# Fitting a nanobody to a greasy patch with a charged rim

How can a binder cover exposed aromatic and aliphatic side chains while also satisfying the charged and polar groups around them? That is the problem posed by this site on a bacterial DUF6881 domain-containing protein. All structures and changes in binding described here come from computation, and none has been measured.

Target sequence: MTYLKVKWIHAYPNQPVLIYSELDHDRWELRKVEIFPDGRMLYADPEVEFKETGLSMEPLPSFEKIAADPEFEPEVISKAEFERIWAKATA

Starting nanobody: QVQLQESGGGLVQPGGSLRLSCAASGFTFSDYAMSWVRQAPGEGREWVSGISSSGGYIDYADSVKGRFTIARDNVKNTLYLLMDSLKSDDTAVYYCAKGSLLTSHLGLQGISSWGQGTQVTVSS

Backbone model:
């Protein structure tokens, strides 16, 4: 499992600014939390899908490709950090 | 430097067909999901269709299913929308829209850049 925290740099009020992802070994997204500029949190897993957020329909790009995009600042995080934000988003 | 240039709009009779194209530059087209979004006079934006970066996953709004076909050419960096069986309700400005690198869902969420739009008018 790989856990990502990605900062999305933009000025749009209706787009997420932080994206947390749980990835399997093939980089398929298993769980996701999106945090919006107003602090709203949306989440997705295989059983839950919101109209505004859902799991990726393809494997995520490599870390290097994400980091090369100037709109994104990716960071590999621990499982513990992901579980903390997941618990907060799903409470 | 993202540039999206739509073309192919015009005036067409009900039941007619049009093919929209969107030439993309200023980013690695094959890395991003792409969408078509339309806006009728006096209305909000309506997501029409989207296609994943590889083309392996495609989705449509219920209002256009069976009539519209989205496609992409990752060699020519071009997005297409084939519109058949056009109705007066399809009259709108159609925008090419670039999704984010981190595509989670085909829809309005995750759209980072928009084209200038091309007018489609279905005469009644």
């Amino acid at each position: 499992m790989t856990y990502l925290k990605v900062k999305w740099i933009h000025a749009y009020p209706n787009q997420p600014v932080l994206i947390y992802s749980e990835l399997d070994h093939d980089r398929w997204e298993l769980r996701k939390v999106e945090i919006f500029p107003d602090g709203r949190m949306l989440y997705a897993d295989p059983e839950v899908e919101f109209k505004e957020t859902g799991l990726s329909m393809e494997p995520l790009p490599s870390f290097e490709k994400i980091a090369a995009d100037p709109e994104f600042e990716p960071e590999v995080i621990s499982k513990a950090e992901f579980e903390r934000i997941w618990a907060k988003a799903t409470a | 430097q993202v540039q999206l240039q739509e073309s192919g709009g015009g005036l067409v009779q009900p039941g007619g067909s049009l093919r929209l194209s969107c030439a993309a530059s200023g980013f690695t087209f094959s890395d991003y999901a792409m969408s078509w979004v339309r806006q009728a006079p006096g209305e909000g934006r309506e997501w029409v269709s989207g296609i994943s970066s590889s083309g392996g996953y495609i989705d449509y709004a219920d209002s256009v299913k069976g009539r519209f076909t989205i496609a992409r050419d990752n060699v020519k960096n071009t997005l297409y929308l084939l519109m058949d069986s056009l109705k007066s309700d399809d009259t709108a400005v159609y925008y090419c829209a670039k999704g984010s690198l981190l595509t989670s869902h085909l829809g309005l969420q995750g759209i980072s850049s928009w084209g200038q739009g091309t007018q489609v008018t279905v005469s009644s």

Residues are numbered sequentially along each chain, not by an antibody scheme. At the start, the binder's CDR3 loop sets L101 and L102 against a hydrophobic patch that includes target I66 and F72. Its CDR2 serines hydrogen-bond to target E58, and D31 in CDR1 forms a salt bridge with target K65. Each variant changes the binder and is compared with the reference, the best design so far.

## H to Y at position 105, S to H at position 112

What do larger side chains do at these CDR3 positions? They are predicted to be harmful. Binder H105 only grazes target K51 and G54, and S112 lies loosely beside target W8, Y12 and E71. The variant cannot be placed reliably, and such light contacts do not explain the loss. The starting design remains the reference.

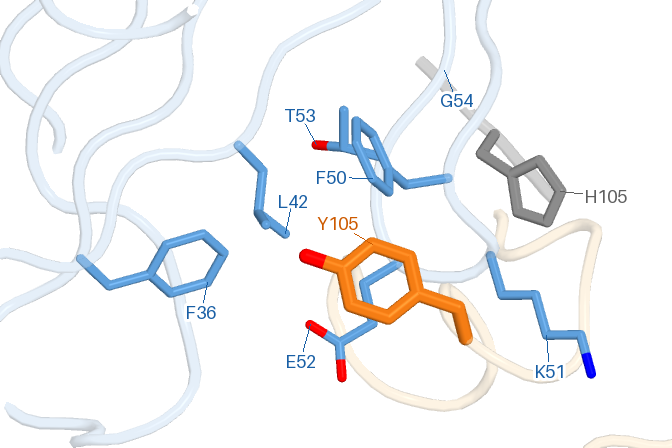
H to Y at position 105 on the reference pose, old side chain gray and new orange, with target residues including K51, E52 and G54 in blue. Here and below, any dashes link polar atoms that lie close in one sampled model; the description keeps to bonds found in a majority of the models.

## Q to N at position 109, I to S at position 111

What follows from shortening two CDR3 side chains? The modelled interaction gets weaker, so neither change is kept. Binder Q109 lies against target F36 and hydrogen-bonds to target E34 and T53, while I111 bonds to target Q15 through its backbone. Asparagine may lack the reach of glutamine, but the variant has no dependable pose and either change could be responsible.

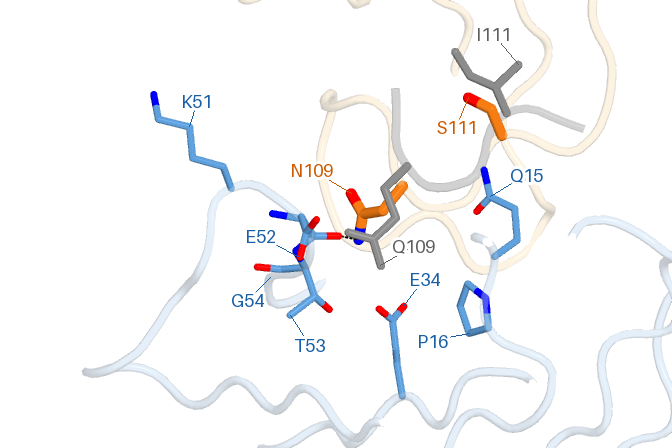
Q to N at position 109 and I to S at position 111, with target Q15, E34 and T53.

## S to R at position 54, T to I at position 103, S to Q at position 104

How does the site take added bulk in both CDR2 and CDR3? The set is predicted to be harmless but brings no gain, and the reference stays. Binder R54 still bonds to target E58, now through its backbone. Binder I103 meets target W8, P16 and I19, where threonine had no steady partner, while Q104 loses serine's bond to target K32. Gain and loss may cancel.

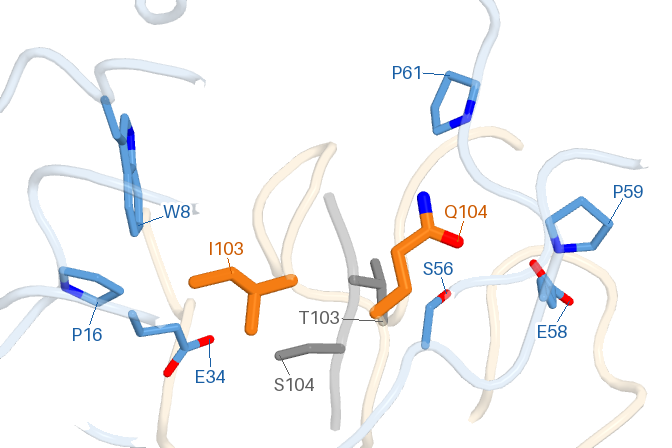
S to Q at position 104 and T to I at position 103, with target W8, P16 and E58.

## S to P at position 100, T to A at position 103, H to R at position 105

What happens when CDR3 takes a proline, an alanine and an arginine? The variant is more likely to bind, by the model, and becomes the reference. Binder P100 keeps the contact with target W8, which A103 now brushes, and R105 sits loosely near target N14, Q15 and E52.

The pose shifts: binder S104 gains a bond to target E34, while Q109 leaves that residue and settles by target Y12, N14 and Q15. The benefit may come from a reshaped loop, and no single change can be credited.

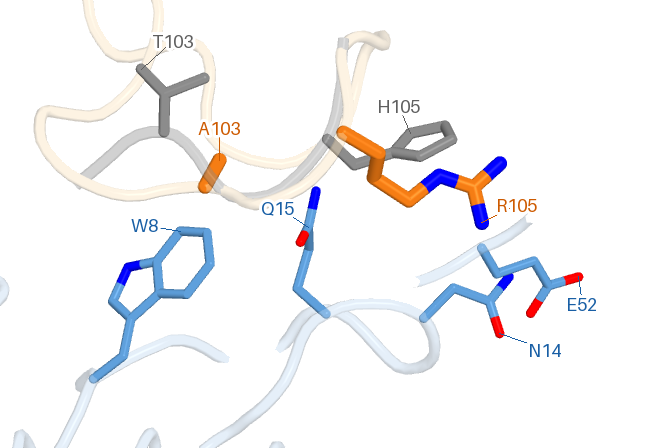
H to R at position 105 and T to A at position 103, the old binder overlaid on the new pose, with target W8, N14, Q15 and E52.

## P to Y at position 100, Q to P at position 109, S to D at position 112

How do an aromatic ring, a relocated proline and an acid fare in CDR3? They are predicted to be very harmful and are dropped. In the reference, binder P100 rests on target W8, Q109 bonds to target N14 and Q15, and S112 skims target E71. Proline cannot donate hydrogen bonds and aspartate might repel that glutamate, but without a trustworthy pose these are guesses.

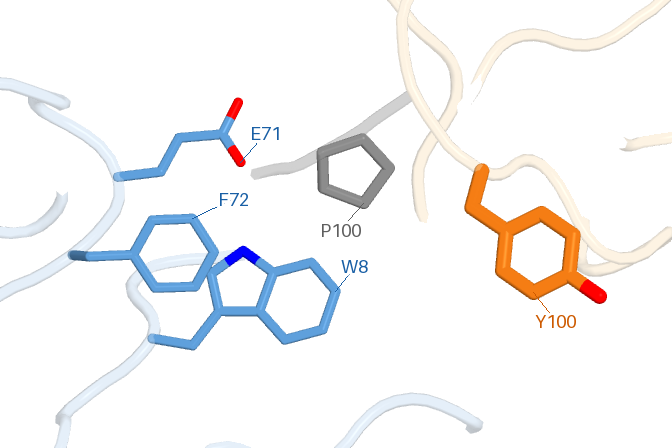
P to Y at position 100, overlaid on the reference pose, with target W8, E71 and F72.

## P to N at position 100, R to N at position 105

What does asparagine do at both positions? The modelled interaction gets stronger, making this the reference. Binder N100 reaches target F72 as well as W8, while N105 has no lasting contact.

As the pose moves, binder L101 regains target K65 and L102 regains target L60, although S104 loses its bond to target E34. Better seating on the hydrophobic patch is a plausible reason, to which either change may contribute.

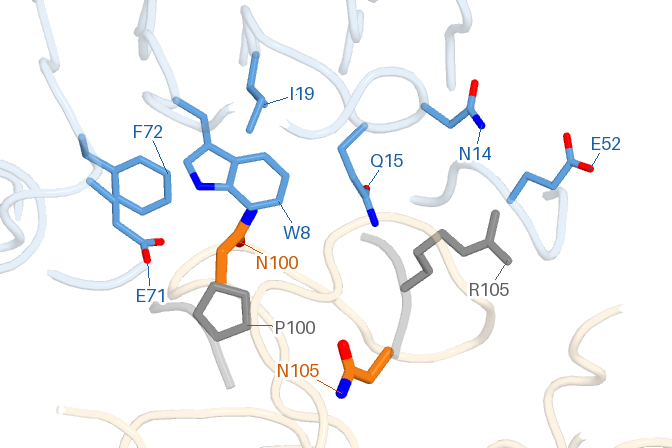
P to N at position 100 and R to N at position 105, with target W8, Q15, E52 and F72.

## S to R at position 53, G to W at position 110

What if two small residues, one in CDR2 and one in CDR3, become large? The variant is far less likely to bind, by the model, and is set aside. Binder R53 forms a salt bridge with target E58. Binder W110 covers target W8, P16 and E34 but lacks glycine's backbone bond to target Q15. In the shifted pose, binder L101 leaves target F72, so the new contacts seem to cost more than they bring.

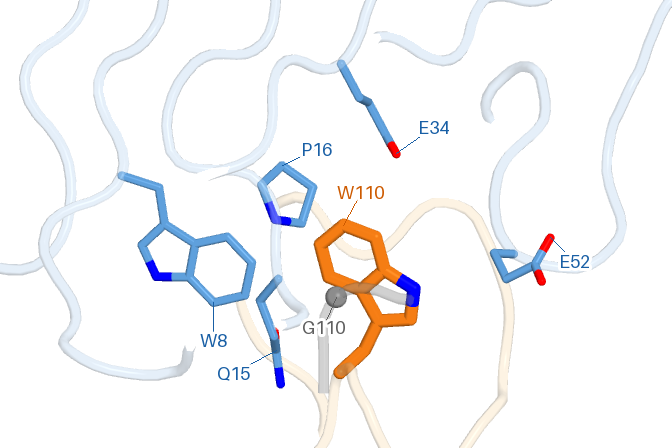
G to W at position 110, with target W8, Q15, P16 and E34.

## S to N at position 53, L to R at position 102

How do an amide in CDR2 and a positive charge in CDR3 affect the complex? The modelled interaction gets much weaker, and the reference stands. Binder S53 normally bonds to target E58, and L102 nestles among target V6, L60, I66 and F72. Burying a charge in that pocket is the likelier problem, though no credible pose emerges and the changes are not separated.

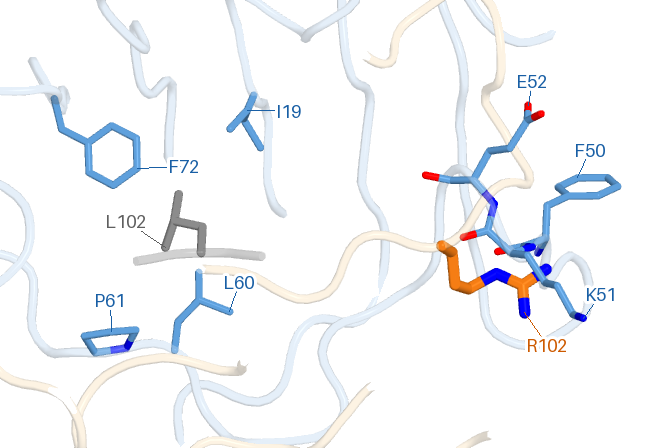
L to R at position 102, overlaid on the reference pose, with target I19, L60, P61 and F72.

## Q to I at position 109

What comes of trading this CDR3 amide for a branched hydrocarbon? The change is predicted to be helpful and is carried into a new reference. Binder Q109, by now lying against target P16, F36 and E52, hydrogen-bonds to target T53 and the E52 backbone. Isoleucine gives up those bonds but fits against all the same residues. Nonpolar coverage appears to be worth more here than hydrogen bonds that water could also supply.

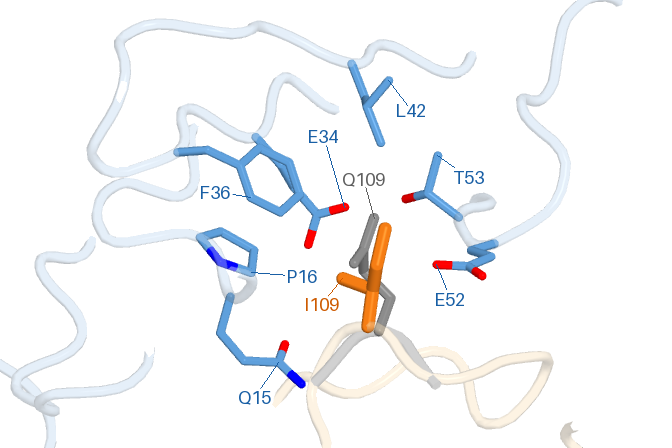
Q to I at position 109, with target P16, F36, E52 and T53.

## S to G at position 53, L to Q at position 101

What results from removing a CDR2 hydroxyl and making a CDR3 leucine polar? By the model, the variant is less likely to bind, so it is not kept. Binder G53 loses serine's bond to target E58. Binder Q101 still touches target F72 and bonds to target D69 and the K65 backbone, but no longer leans on target P61. The new bonds apparently fail to repay the combined losses.

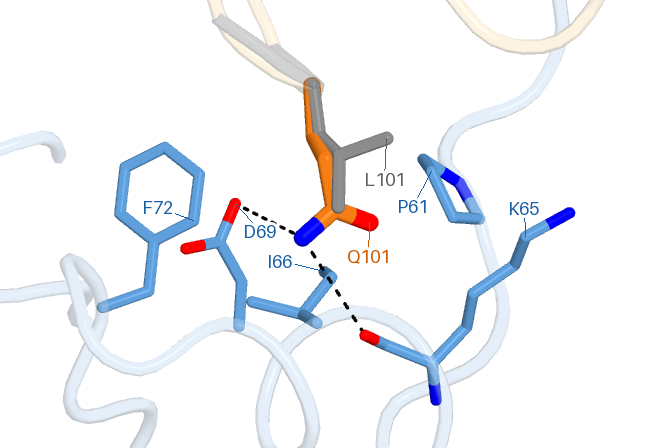
L to Q at position 101, with target P61, K65, D69 and F72.

## S to R at position 53, N to S at position 100, I to E at position 109

How do two new charges and a serine play out? Together they are predicted to be very harmful, and the reference holds. Binder R53 pairs with target E58, and S100 trades target F72 for a bond to target E71. The pose shifts, and binder E109 leaves the target's F36 surface for N14 and Q15, perhaps repelled by target E34 and E52.

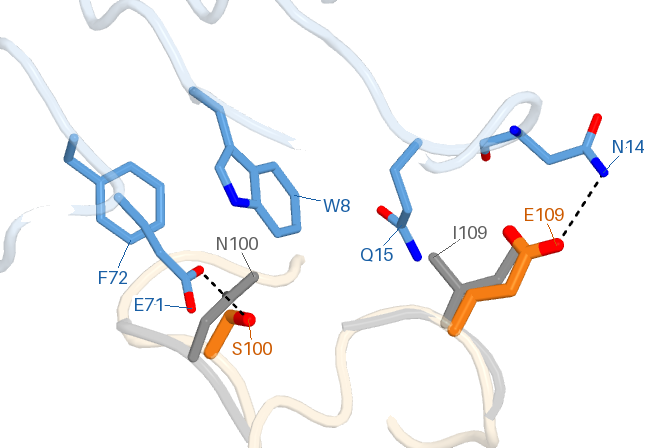
I to E at position 109 and N to S at position 100, the old binder overlaid on the new pose, with target W8, N14, Q15 and E71.

## G to I at position 110

What happens when this CDR3 glycine alone gains a side chain? The modelled interaction gets far weaker, so glycine stays. Its backbone bonds to target Q15, and the variant finds no convincing placement. Since the tryptophan variant also fares badly, the loop probably needs glycine's small size or unusual backbone angles here.

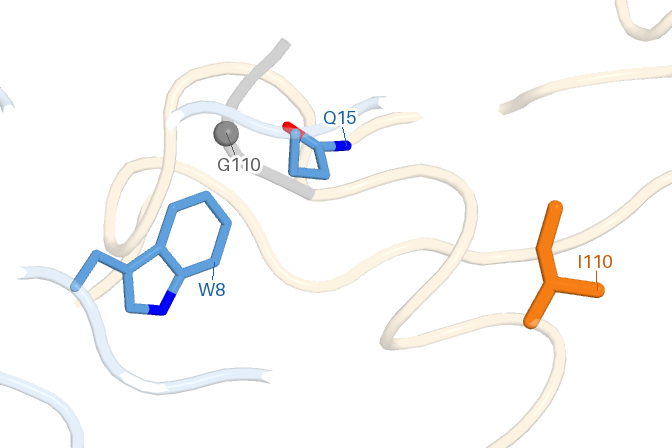
G to I at position 110, overlaid on the reference pose, with target W8 and Q15.

## I to N at position 111

How does a polar side chain do at the next position? It makes the design much less likely to bind, by the model, and is discarded. Binder I111 bonds to target Q15 through its backbone, as asparagine could too, so that contact does not explain the result. Isoleucine may support the loop's shape, but the variant's pose is too uncertain to tell.

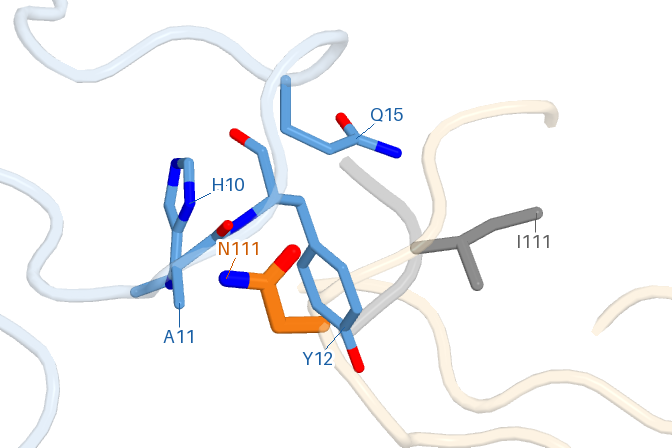
I to N at position 111, overlaid on the reference pose, with target H10, Y12 and Q15.

## I to P at position 109

What does one nonpolar residue do in place of another? Proline is predicted to be very harmful, and isoleucine remains. Of the target residues that binder I109 covers, P109 retains only E52, losing P16, F36 and T53. Its ring folds back onto the backbone and probably cannot span this surface.

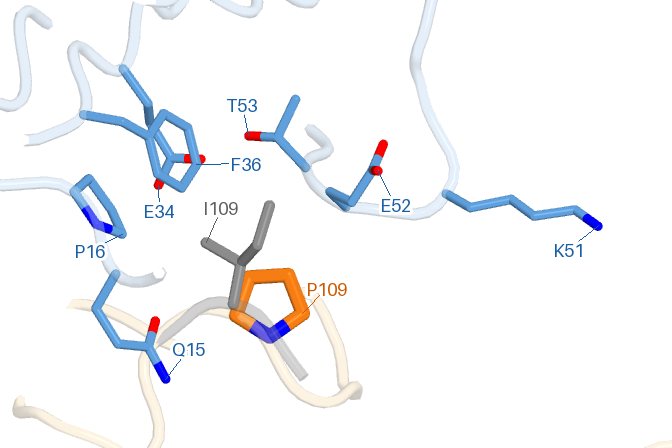
I to P at position 109, with target P16, F36, E52 and T53.

## S to R at position 53, N to S at position 100, I to H at position 109

What if histidine accompanies the arginine and serine? The modelled interaction gets much weaker, leaving the reference unchanged. Binder R53 makes its salt bridge with target E58, S100 touches target W8 and F72, and H109 meets target P16, F36 and E52 while bonding to target E34. These contacts hardly explain the loss. Every variant with binder R53 fares badly, but that change is never made alone.

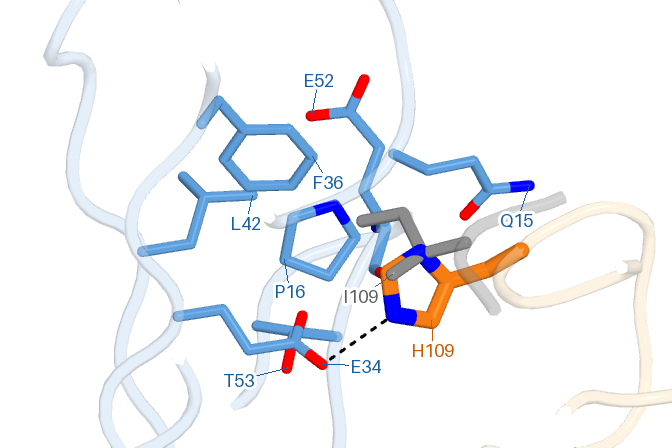
I to H at position 109, with target P16, E34, F36 and E52.

## S to W at position 104

How does a large aromatic ring sit in the middle of CDR3? It is predicted to be harmless, without an advantage, so serine stays. Binder S104 makes only glancing contacts, whereas W104 lies along target S56 and M57 and bonds to S56. Meanwhile binder S53 loses its bond to target E58 and I109 slips off target T53, which may offset the gain.

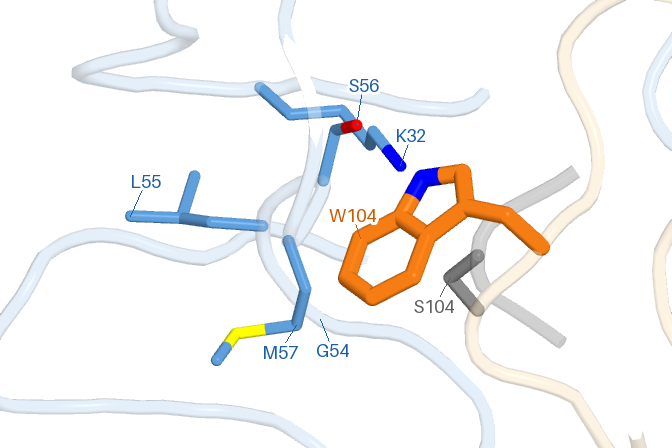
S to W at position 104, with target K32, S56 and M57.

## Y to W at position 32, L to I at position 101

What do conservative changes in CDR1 and CDR3 bring? By the model, this variant is far less likely to bind, and it is dropped. Binder Y32 merely brushes target D69, while L101 fits among target P61, K65, D69 and F72. Isoleucine branches closer to the backbone and may spoil that fit, but no reliable pose is found and tryptophan could also be at fault.

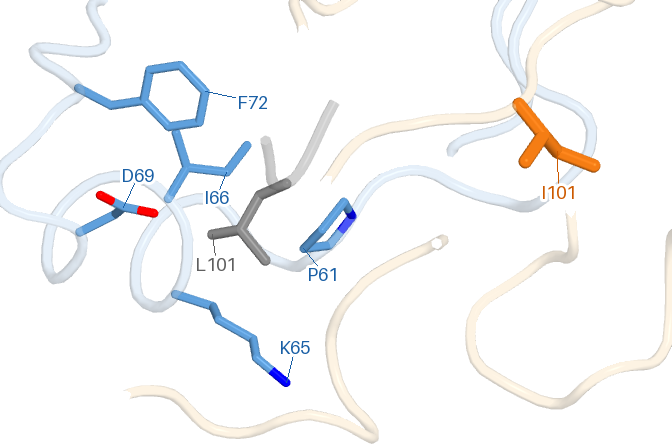
L to I at position 101, overlaid on the reference pose, with target P61, K65, D69 and F72.

## S to K at position 112

What does a lysine do near the end of CDR3? It is predicted to be very harmful, and serine is retained. The backbone of binder S112 bonds to target Y12, and the variant has no well-defined pose. Histidine and aspartate here also belong to losing variants, hinting that size matters more than charge, though both come with other changes.

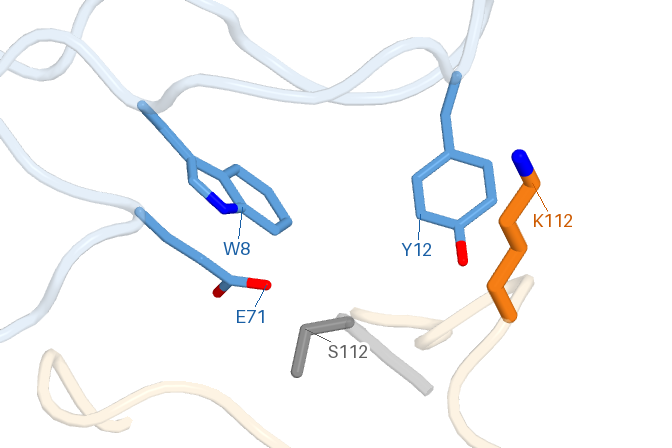
S to K at position 112, overlaid on the reference pose, with target W8, Y12 and E71.

## S to T at position 54, L to K at position 101, I to V at position 111

How do two modest changes combine with a new charge? The modelled interaction gets far weaker, and none is kept. In the reference, binder S54 bonds to target E58, L101 covers target P61 and F72, and the I111 backbone bonds to target Q15. Lysine would bring charge to a greasy surface beside target K65, a plausible cause that the unresolved pose cannot confirm.

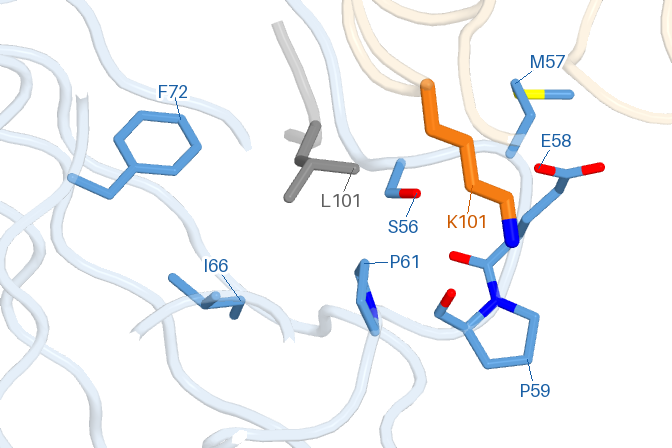
L to K at position 101, overlaid on the reference pose, with target E58, P61, I66 and F72.

## The resulting design

The best design is the reference that emerges from Q to I at position 109. Relative to the start, it also carries S to N at position 100, T to A at position 103 and H to N at position 105. It is far more likely to bind than the starting nanobody, by the model, though confidence in its predicted interface is only moderate.

Final sequence: QVQLQESGGGLVQPGGSLRLSCAASGFTFSDYAMSWVRQAPGEGREWVSGISSSGGYIDYADSVKGRFTIARDNVKNTLYLLMDSLKSDDTAVYYCAKGNLLASNLGLIGISSWGQGTQVTVSS

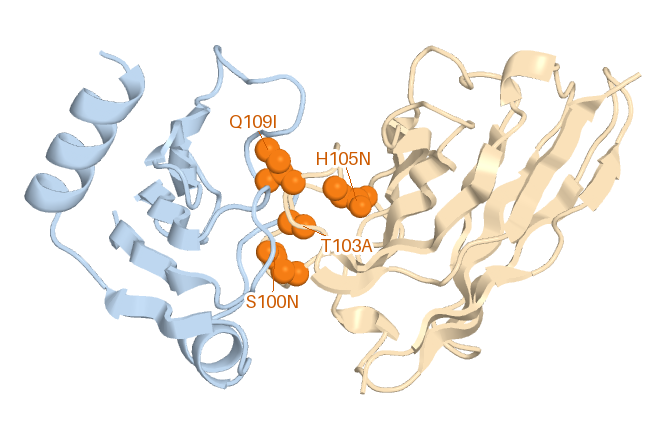
The whole final complex, target pale blue and binder pale orange, with side chains that differ from the start as orange spheres.

## What this target wants from a binder

The predictions favor a hydrophobic centre built from CDR3. Leucines at binder positions 101 and 102 cover the patch around target F72, with N100 beside them against target W8. At binder position 109, isoleucine across target P16 and F36 is preferred to glutamine or proline.

Around that centre, the predictions favor backbone hydrogen bonds from binder L108, G110, I111 and S112 to target Q15 and Y12. Serines at binder positions 52 to 54 serve target E58, binder Y57 rests on target M57, and binder D31 pairs with target K65. Binder position 104 accepts bulk without a predicted gain.

The clearest things to avoid in the binder are proline at 109, bulk at 110, asparagine at 111 and lysine at 112. Polar or charged residues at 101 and 102, and arginine at 53, also look unfavorable, though that evidence comes only from combined changes. Added contacts do not reliably improve predicted binding, so judge each by what it displaces elsewhere in the interface.